The target is the Holliday junction branch migration complex subunit RuvA from Anoxybacillus flavithermus.

Target sequence: MIEFIRGYVDYVCPEYVVIENNGVGYQIFTPNPFSFQMNKQQQIVVYTYQYVREDVLALYGFHTRQERMLFAKLLQVSGIGPKGALAILAAGQLEQLVEAIEAENDQFLCKFPGVGKKTARQMILDLKGKLQAIVPDAFPNLFTEPLEETNALSEAIEALKALGYADKEIQKVVPMLRQERLSTEGYIKLALQKLLK

Starting minibinder sequence: SLSPSEEAALREFEKLLNMFLRIFMTIQELFREMREAAGGDEEELEEVERQYRAMMKRLLRAYLRFLRRFPRFQNAAARALLRDIRRALQ

Predicted structure:
């Protein structure tokens, strides 16, 4: 089976990257195709997963073997197909994903795209205790610094602005929000309740 | 070998994408609670669903504006969230 492909980045689009090896261009689906754009002039190694079904032949690809292993584990979950697994990996926070599965934190798992309560519970059922080979430091992650708890209200205000609420509307609810100690999501929820009127 | 400005843009894309994921999840939880509070009251449930559709349309409009700002950084998560928002409006 194809373990990896070493070659040059030939083409990048939102869904896949093409890696050229010895005159052959391999189409490889990956969570973040533009992560490969930095290597168009140097050979890179992409660790592949061959997905073969009766009428489907596709290569999925990753920067590390551990990412590929997590992809393969996610495919074992009923309700998660290849596109769903790519979306989960592309959302980031993969150390926290593994921790949430082991801690049975289905609420956190629901924050991933395409993951509802049923899928979150299935992930825990199918994967808990089976991710020990995946070490937290093995992901090519860009851990952002932990968000400060004191910034939860400012994050909520930014979310309201992104939704298109005017500053005047937001200012009407801010004094009430300041009376509470909530998570970012808690502040967003409370603000939206008030803005719905 | 992204330039510093491209790295800053990618970081902003990732920050905003995560913000929209949180917004979507928060809206889903809020309206689940509102539906539960309405119970079997069909008129109240109709008003809750009207408010939900209006909120999801606001989210979709905002999200499409965001995606247009960053056409080259879209990834599998961004596409999945767009599908989830559109599915919620059907």
């Amino acid at each position: 089976m194809i373990e990896f492909i070493r070659g040059y980045v030939d083409y990048v689009c939102p869904e896949y990257v093409v890696i050229e090896n010895n005159g052959v261009g391999y189409q490889i689906f990956t969570p973040n195709p533009f992560s490969f754009q930095m290597n168009k002039q140097q050979q890179i190694v992409v660790y592949t997963y061959q997905y073969v079904r009766e009428d489907v032949l596709a290569l999925y690809g990753f920067h590390t073997r551990q990412e590929r292993m997590l992809f393969a584990k996610l495919l074992q979950v009923s309700g998660i197909g290849p596109k769903g697994a790519l979306a989960i990996l592309a959302a980031g926070q993969l150390e926290q994903l593994v921790e949430a599965i082991e801690a049975e934190n289905d609420q956190f798992l629901c924050k991933f795209p395409g993951v509802g309560k049923k899928t979150a519970r299935q992930m825990i059922l199918d994967l808990k205790g089976k991710l020990q080979a995946i070490v937290p430091d093995a992901f090519p992650n860009l851990f952002t610094e932990p968000l400060e708890e004191t910034n939860a209200l400012s994050e909520a205000i930014e979310a309201l602005k992104a939704l298109g609420y005017a500053d005047k509307e937001i200012q009407k609810v801010v004094p009430m929000l300041r009376q509470e100690r909530l998570s970012t999501e808690g502040y967003i929820k409370l603000a939206l309740q008030k803005l719905l009127k | 070998s992204l330039s510093p400005s491209e790295e800053a843009a990618l970081r902003e894309f990732e920050k905003l994408l995560n913000m929209f994921l949180r917004i979507f999840m928060t809206i889903q939880e809020l309206f689940r609670e509102m539906r539960e509070a309405a119970g079997g009251d069909e008129e109240e449930l109709e008003e809750v669903e009207r408010q939900y559709r209006a909120m999801m349309k606001r989210l979709l409009r905002a999200y499409l504006r965001f995606l247009r700002r960053f056409p080259r950084f879209q990834n599998a998560a961004a596409r999945a969230l767009l599908r989830d928002i559109r599915r919620a409006l059907q």

All structures and binding outcomes described here come from computation, and none has been measured experimentally.

## Candidate 1: T26W/A76M

T26W/A76M is predicted to be tolerated, without clear benefit, so the starting design remains the current lead. In binder helix 1, tryptophan keeps threonine's contact with target I188 and trades target K189 for T184 and E185. In helix 3, M76 reaches target K83 but loses alanine's backbone hydrogen bond to target P31. Binder N18 gains hydrogen bonds, and the gains and losses may cancel.

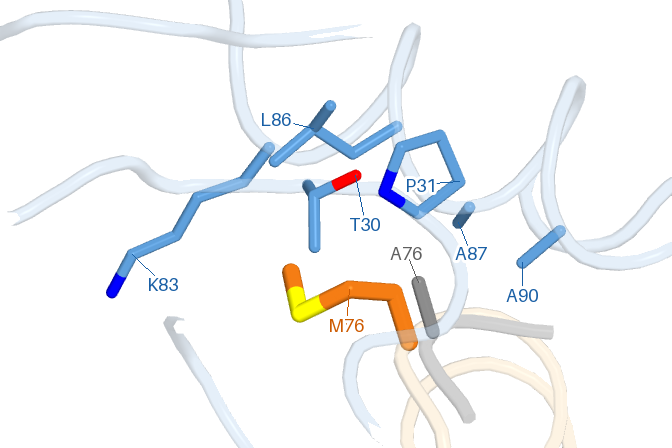
A76M near target P31, K83, L86 and A87, with the old side chain gray, the new one orange and target residues blue. In every panel, a dashed line is a polar contact in that particular model; the text counts only contacts that most of the models share.

## Candidate 2: R58P/F73L

R58P/F73L is predicted to destabilize the complex severely. In binder helix 2, R58 hydrogen-bonds to the backbone of target L163 and lies against L163 and Y165, whereas proline only grazes L163. Binder loop position 73 has marginal contact with target F34 either way. Proline, which donates no hydrogen bond and strains helices, is the likelier cause, although it is not tested alone.

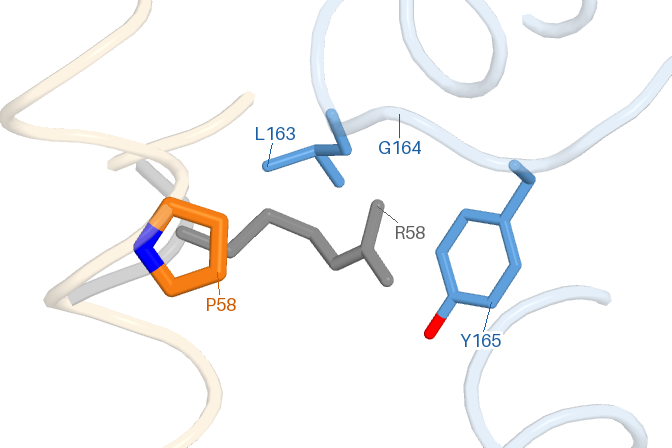
R58P beside target L163, G164 and Y165.

## Candidate 3: E14Q/Q74E

E14Q/Q74E is predicted to be advantageous and becomes the current lead. In binder helix 1, E14 has no stable partner, but glutamine hydrogen-bonds to the backbone of target A90 and A91. Its amide can donate to backbone carbonyls, as a carboxylate cannot. This plausibly explains the gain, though binder loop position 74, which stays at the fringe of target P14 and F34, may contribute.

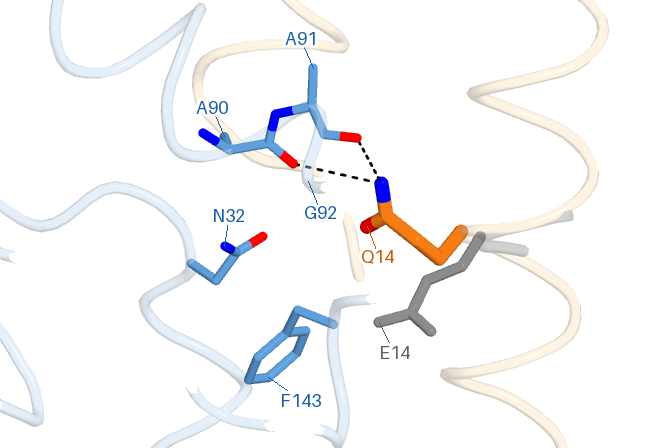
E14Q with target N32, A90, A91 and F143.

## Candidate 4: E7D/R58H

E7D/R58H is predicted to be damaging relative to the current lead. Shortening E7 in binder helix 1 removes a faint contact with target L142. Histidine preserves arginine's hydrogen bond and packing around target L163 and Y165, while binder M19 loses target A162. These modest changes do not clearly explain the result.

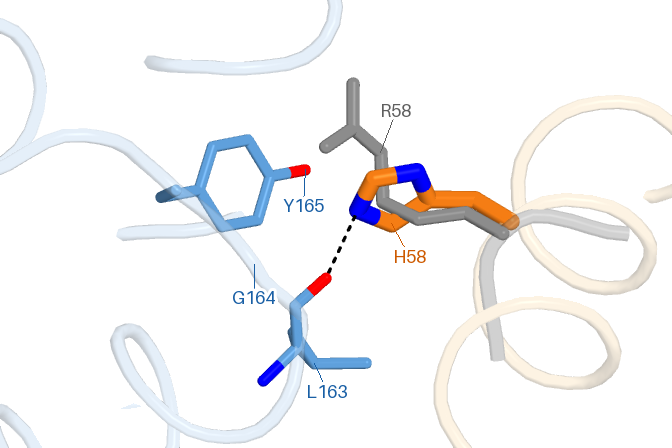
R58H next to target L163, G164 and Y165.

## Candidate 5: L2V/R83E

L2V/R83E is predicted to stabilize the complex, and both swaps join the current lead. Near the binder's N terminus, L2 only skims target F34 and Q37, whereas valine rests against target M38. In helix 3, the unpartnered R83 becomes a glutamate that forms a salt bridge with target K83. Binder L10 also gains target F34. Charge complementarity and added hydrophobic contact may both help.

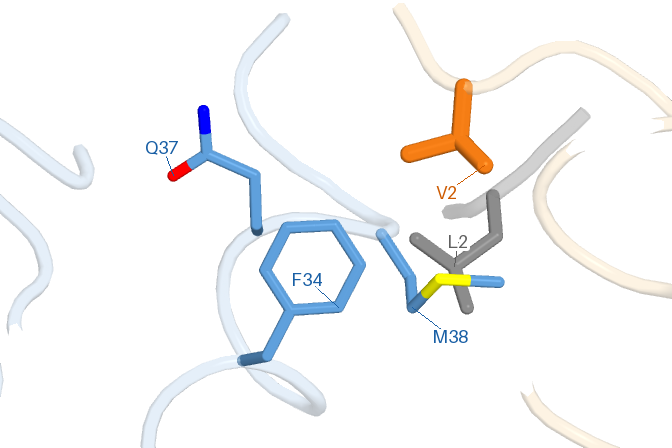
L2V alongside target F34, Q37 and M38.

## Candidate 6: R22M/A62Q

R22M/A62Q is predicted to be neutral, leaving the current lead in place. In binder helix 1, methionine gives up arginine's salt bridges to target E155 and E185 but still lies along target T184, E185 and I188. In helix 2, Q62 extends alanine's contact with target L163 to A162 and G164. Either the salt bridges contribute little or the added packing compensates.

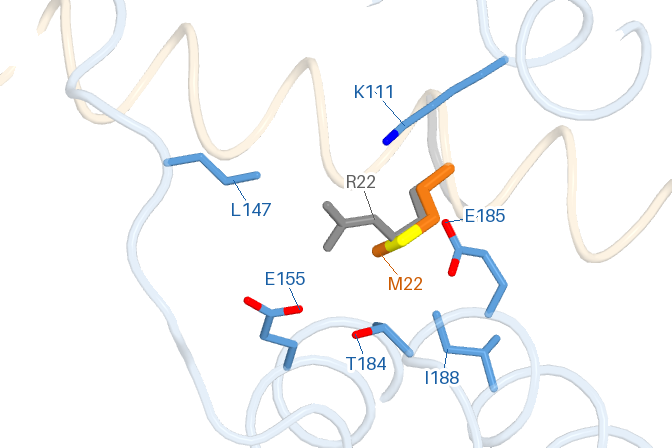
R22M among target E155, T184, E185 and I188.

## Candidate 7: L59F/A76L

For L59F/A76L, the prediction is a strongly destabilized complex. In binder helix 2, phenylalanine meets target L163 as leucine does. In helix 3, L76 keeps target L86 but loses target A87 and the backbone bond to P31. Because the tolerated candidate containing A76M also loses that bond, poor accommodation of the branched leucine or the aromatic ring seems a better explanation.

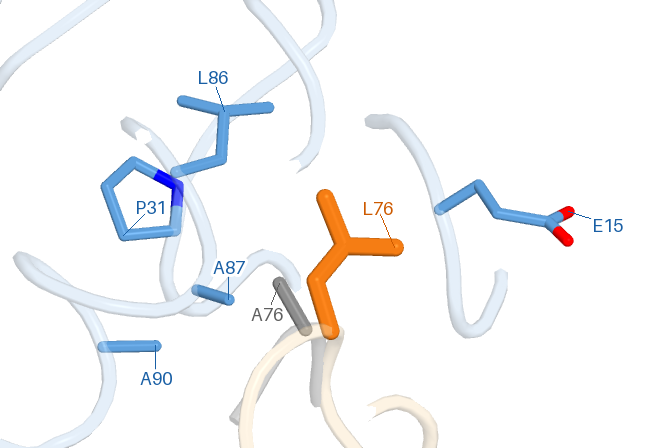
A76L with target P31, L86 and A87.

## Candidate 8: A77I/E83F

A77I/E83F is predicted to be highly damaging. In binder helix 3, A77 fits against target A90 and A91, whereas isoleucine meets target P31, L86, A87 and A90 in a shifted pose. F83 forfeits the salt bridge to target K83, and binder Q14 loses its bond to target A90. Crowding at position 77 may displace the binder, but its effect cannot be separated from that of the lost charge.

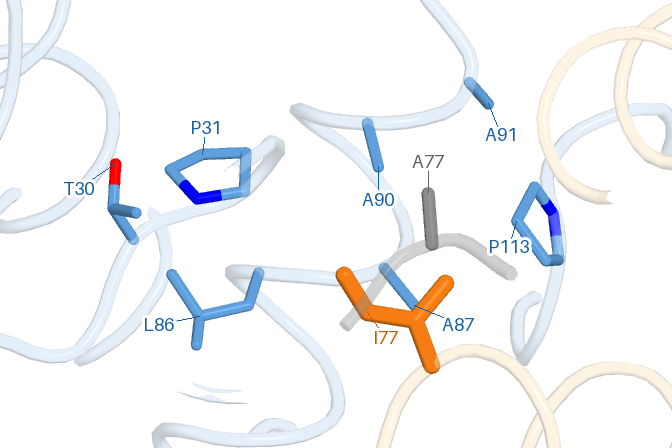
A77I amid target P31, L86, A87, A90 and A91.

## Candidate 9: Q14I/R79H

Q14I/R79H is predicted to destabilize the complex. Isoleucine cannot reproduce glutamine's hydrogen bond to target A90 and also loses target F143. In binder helix 3, histidine lacks arginine's bond to the backbone of target P14. Both new residues make only glancing contact, suggesting that these sites favor donors long enough to reach the target backbone.

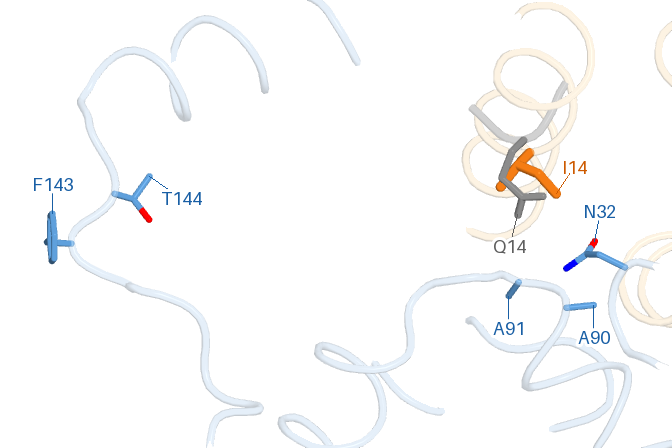
Q14I near target N32, A90, A91 and F143.

## Candidate 10: L21V/R58F

A damaging effect is predicted for L21V/R58F. In binder helix 1, the shorter valine loses leucine's contact with target P113 and scarcely reaches target K111. F58 covers target L163, G164 and Y165 but cannot supply arginine's hydrogen bond. Either loss could account for the decline.

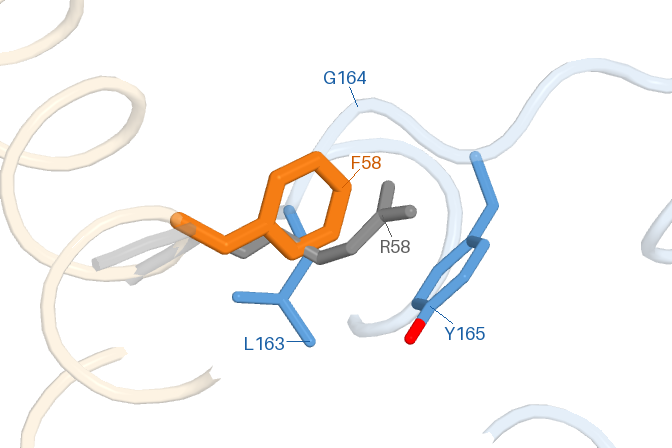
R58F against target L163, G164 and Y165.

## Candidate 11: Q51N/A77L

Q51N/A77L is predicted to destabilize the complex greatly. In binder helix 2, asparagine firms up glutamine's slight contact with target L196. L77 keeps target A90 but exchanges target A91 for P113. The binder moves, and its L10 and Q14 separate from target F143. The resemblance to the A77I candidate, now with E83 retained, points toward excess bulk at position 77.

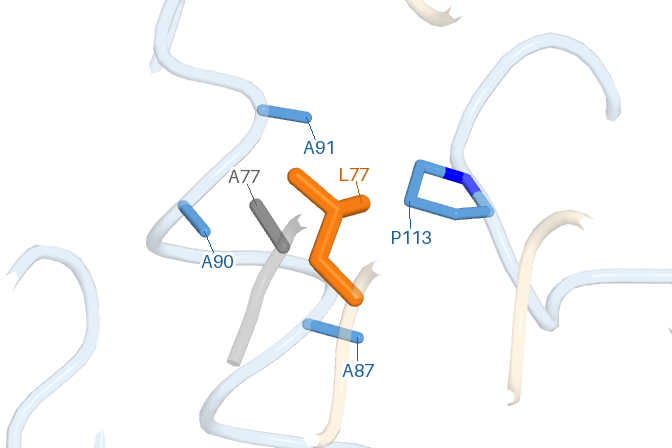
A77L beside target A87, A90, A91 and P113.

## Candidate 12: M19F/A77V

M19F/A77V is predicted to be severely damaging. In binder helix 1, F19 retains target A159 and trades target A162 for E158. V77 leaves target A91 and picks up L86 and A87 as the pose changes again. Isoleucine, leucine and valine fare alike despite different partner swaps, which suggests that this close approach to the target helix leaves little room beyond a methyl group.

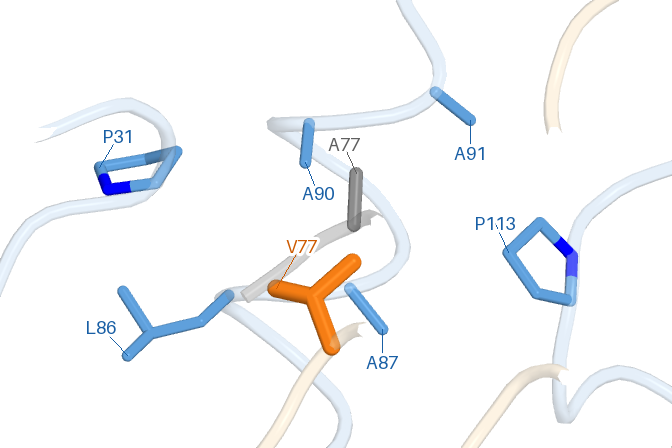
A77V with target L86, A87, A90 and A91.

## Candidate 13: R65I/D84L

With R65I/D84L, the complex is predicted to be destabilized. In binder helix 2, R65 has only a tenuous contact with target A162, while D84 in helix 3 hydrogen-bonds to the backbone of target G114. Neither replacement finds a lasting partner, and the binder repositions. The aspartate may help fix the pose by accepting a hydrogen bond from this target loop.

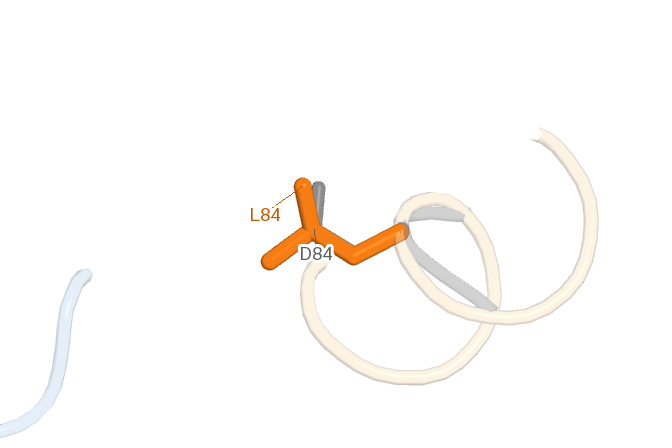
D84L, with the old binder laid onto the new pose and no target residue close enough to be drawn.

## Candidate 14: R22L/E29L

R22L/E29L is predicted to be tolerated, but offers no clear gain and is not carried forward. Both swaps remove salt bridges from binder helix 1. L22 keeps the packing against target T184, E185 and I188 and adds target K111. L29 loses a hydrogen bond to target Q107 and meets target K189 through packing alone. As with R22M, nonpolar contact appears able to substitute for charge pairing here.

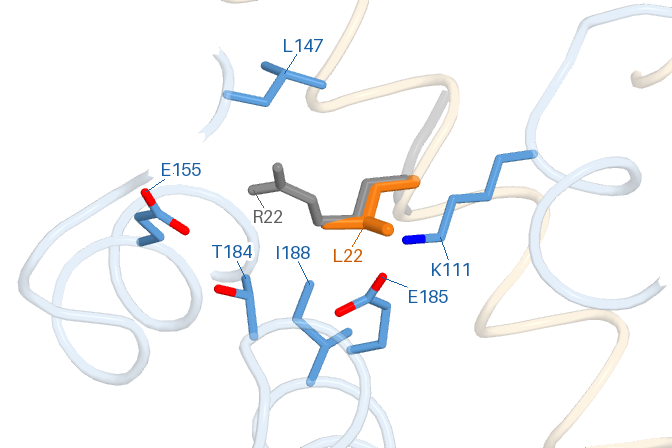
R22L among target K111, E155, T184, E185 and I188.

## Candidate 15: R11Y/D84Y

R11Y/D84Y is predicted to be damaging. In binder helix 1, R11 brushes target L142 and E145, whereas tyrosine meets target F34 in an altered pose. Y84 lies against target P113 and G114 without aspartate's hydrogen bond. Together with D84L, this suggests that hydrophobic bulk is a poor substitute for that polar anchor, although neither swap is isolated.

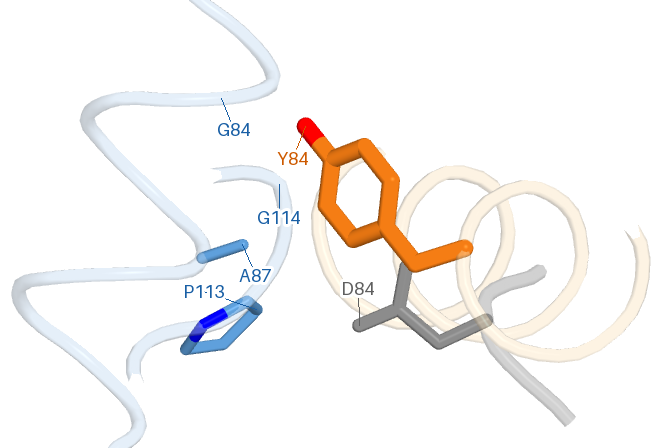
D84Y near target A87, P113 and G114.

## Candidate 16: Q14S/L81F

Q14S/L81F is predicted to destabilize the complex. Serine hydrogen-bonds to the backbone of target F143 instead of A90, and binder position 81 in helix 3 remains peripheral to target P113. Binder R22 and E29 also lose contacts. Serine may be too short to span target A90 and F143 as glutamine does.

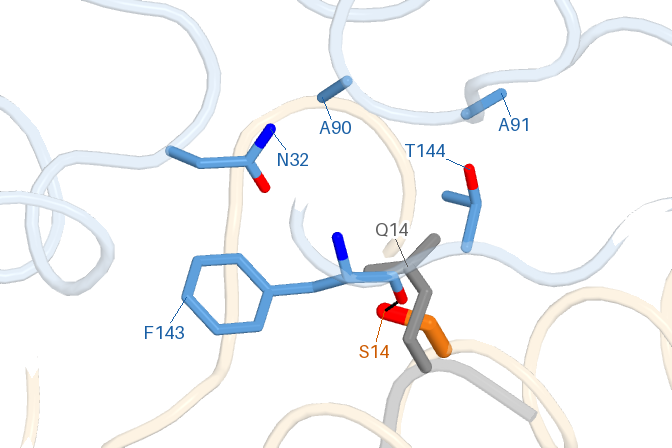
Q14S alongside target A90, A91 and F143.

## The final design and what the target favors

The best design overall is candidate 5, which carries L2V/E14Q/Q74E/R83E. It is predicted to form a far more stable complex than the starting design, with a confidently modelled interface.

Final sequence: SVSPSEEAALREFQKLLNMFLRIFMTIQELFREMREAAGGDEEELEEVERQYRAMMKRLLRAYLRFLRRFPRFENAAARALLEDIRRALQ

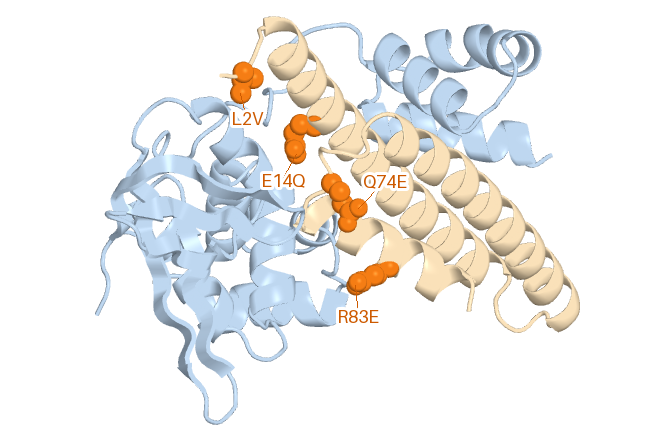
The whole final complex, with the target pale blue, the binder pale orange and the side chains that differ from the start as orange spheres.

The predictions favor a largely hydrophobic face on binder helices 1 and 2. Binder M19, I23 and L59 cover the patch formed by target A159, A162 and L163, while binder L30, F31, M34 and M55 gather around target L192 and L196. Binder L21 and A80 meet target P113, and binder V2 and L10 extend the interface to target M38 and F34.

Around this packing, the favored polar residues mostly engage the target backbone: binder Q14 with target A90, R58 with target L163, R79 with target P14, and D84 with target G114. Glutamate at binder position 83 complements target K83, whereas positions 22 and 29 tolerate the aliphatic replacements tried.

Since every swap is made as part of a pair, these preferences remain inferences. The most consistent is for alanine at binder position 77, opposite target A90 and A91. The predictions argue against enlarging that residue, replacing R58 (especially with proline), or exchanging the backbone-binding side chains for hydrophobic ones.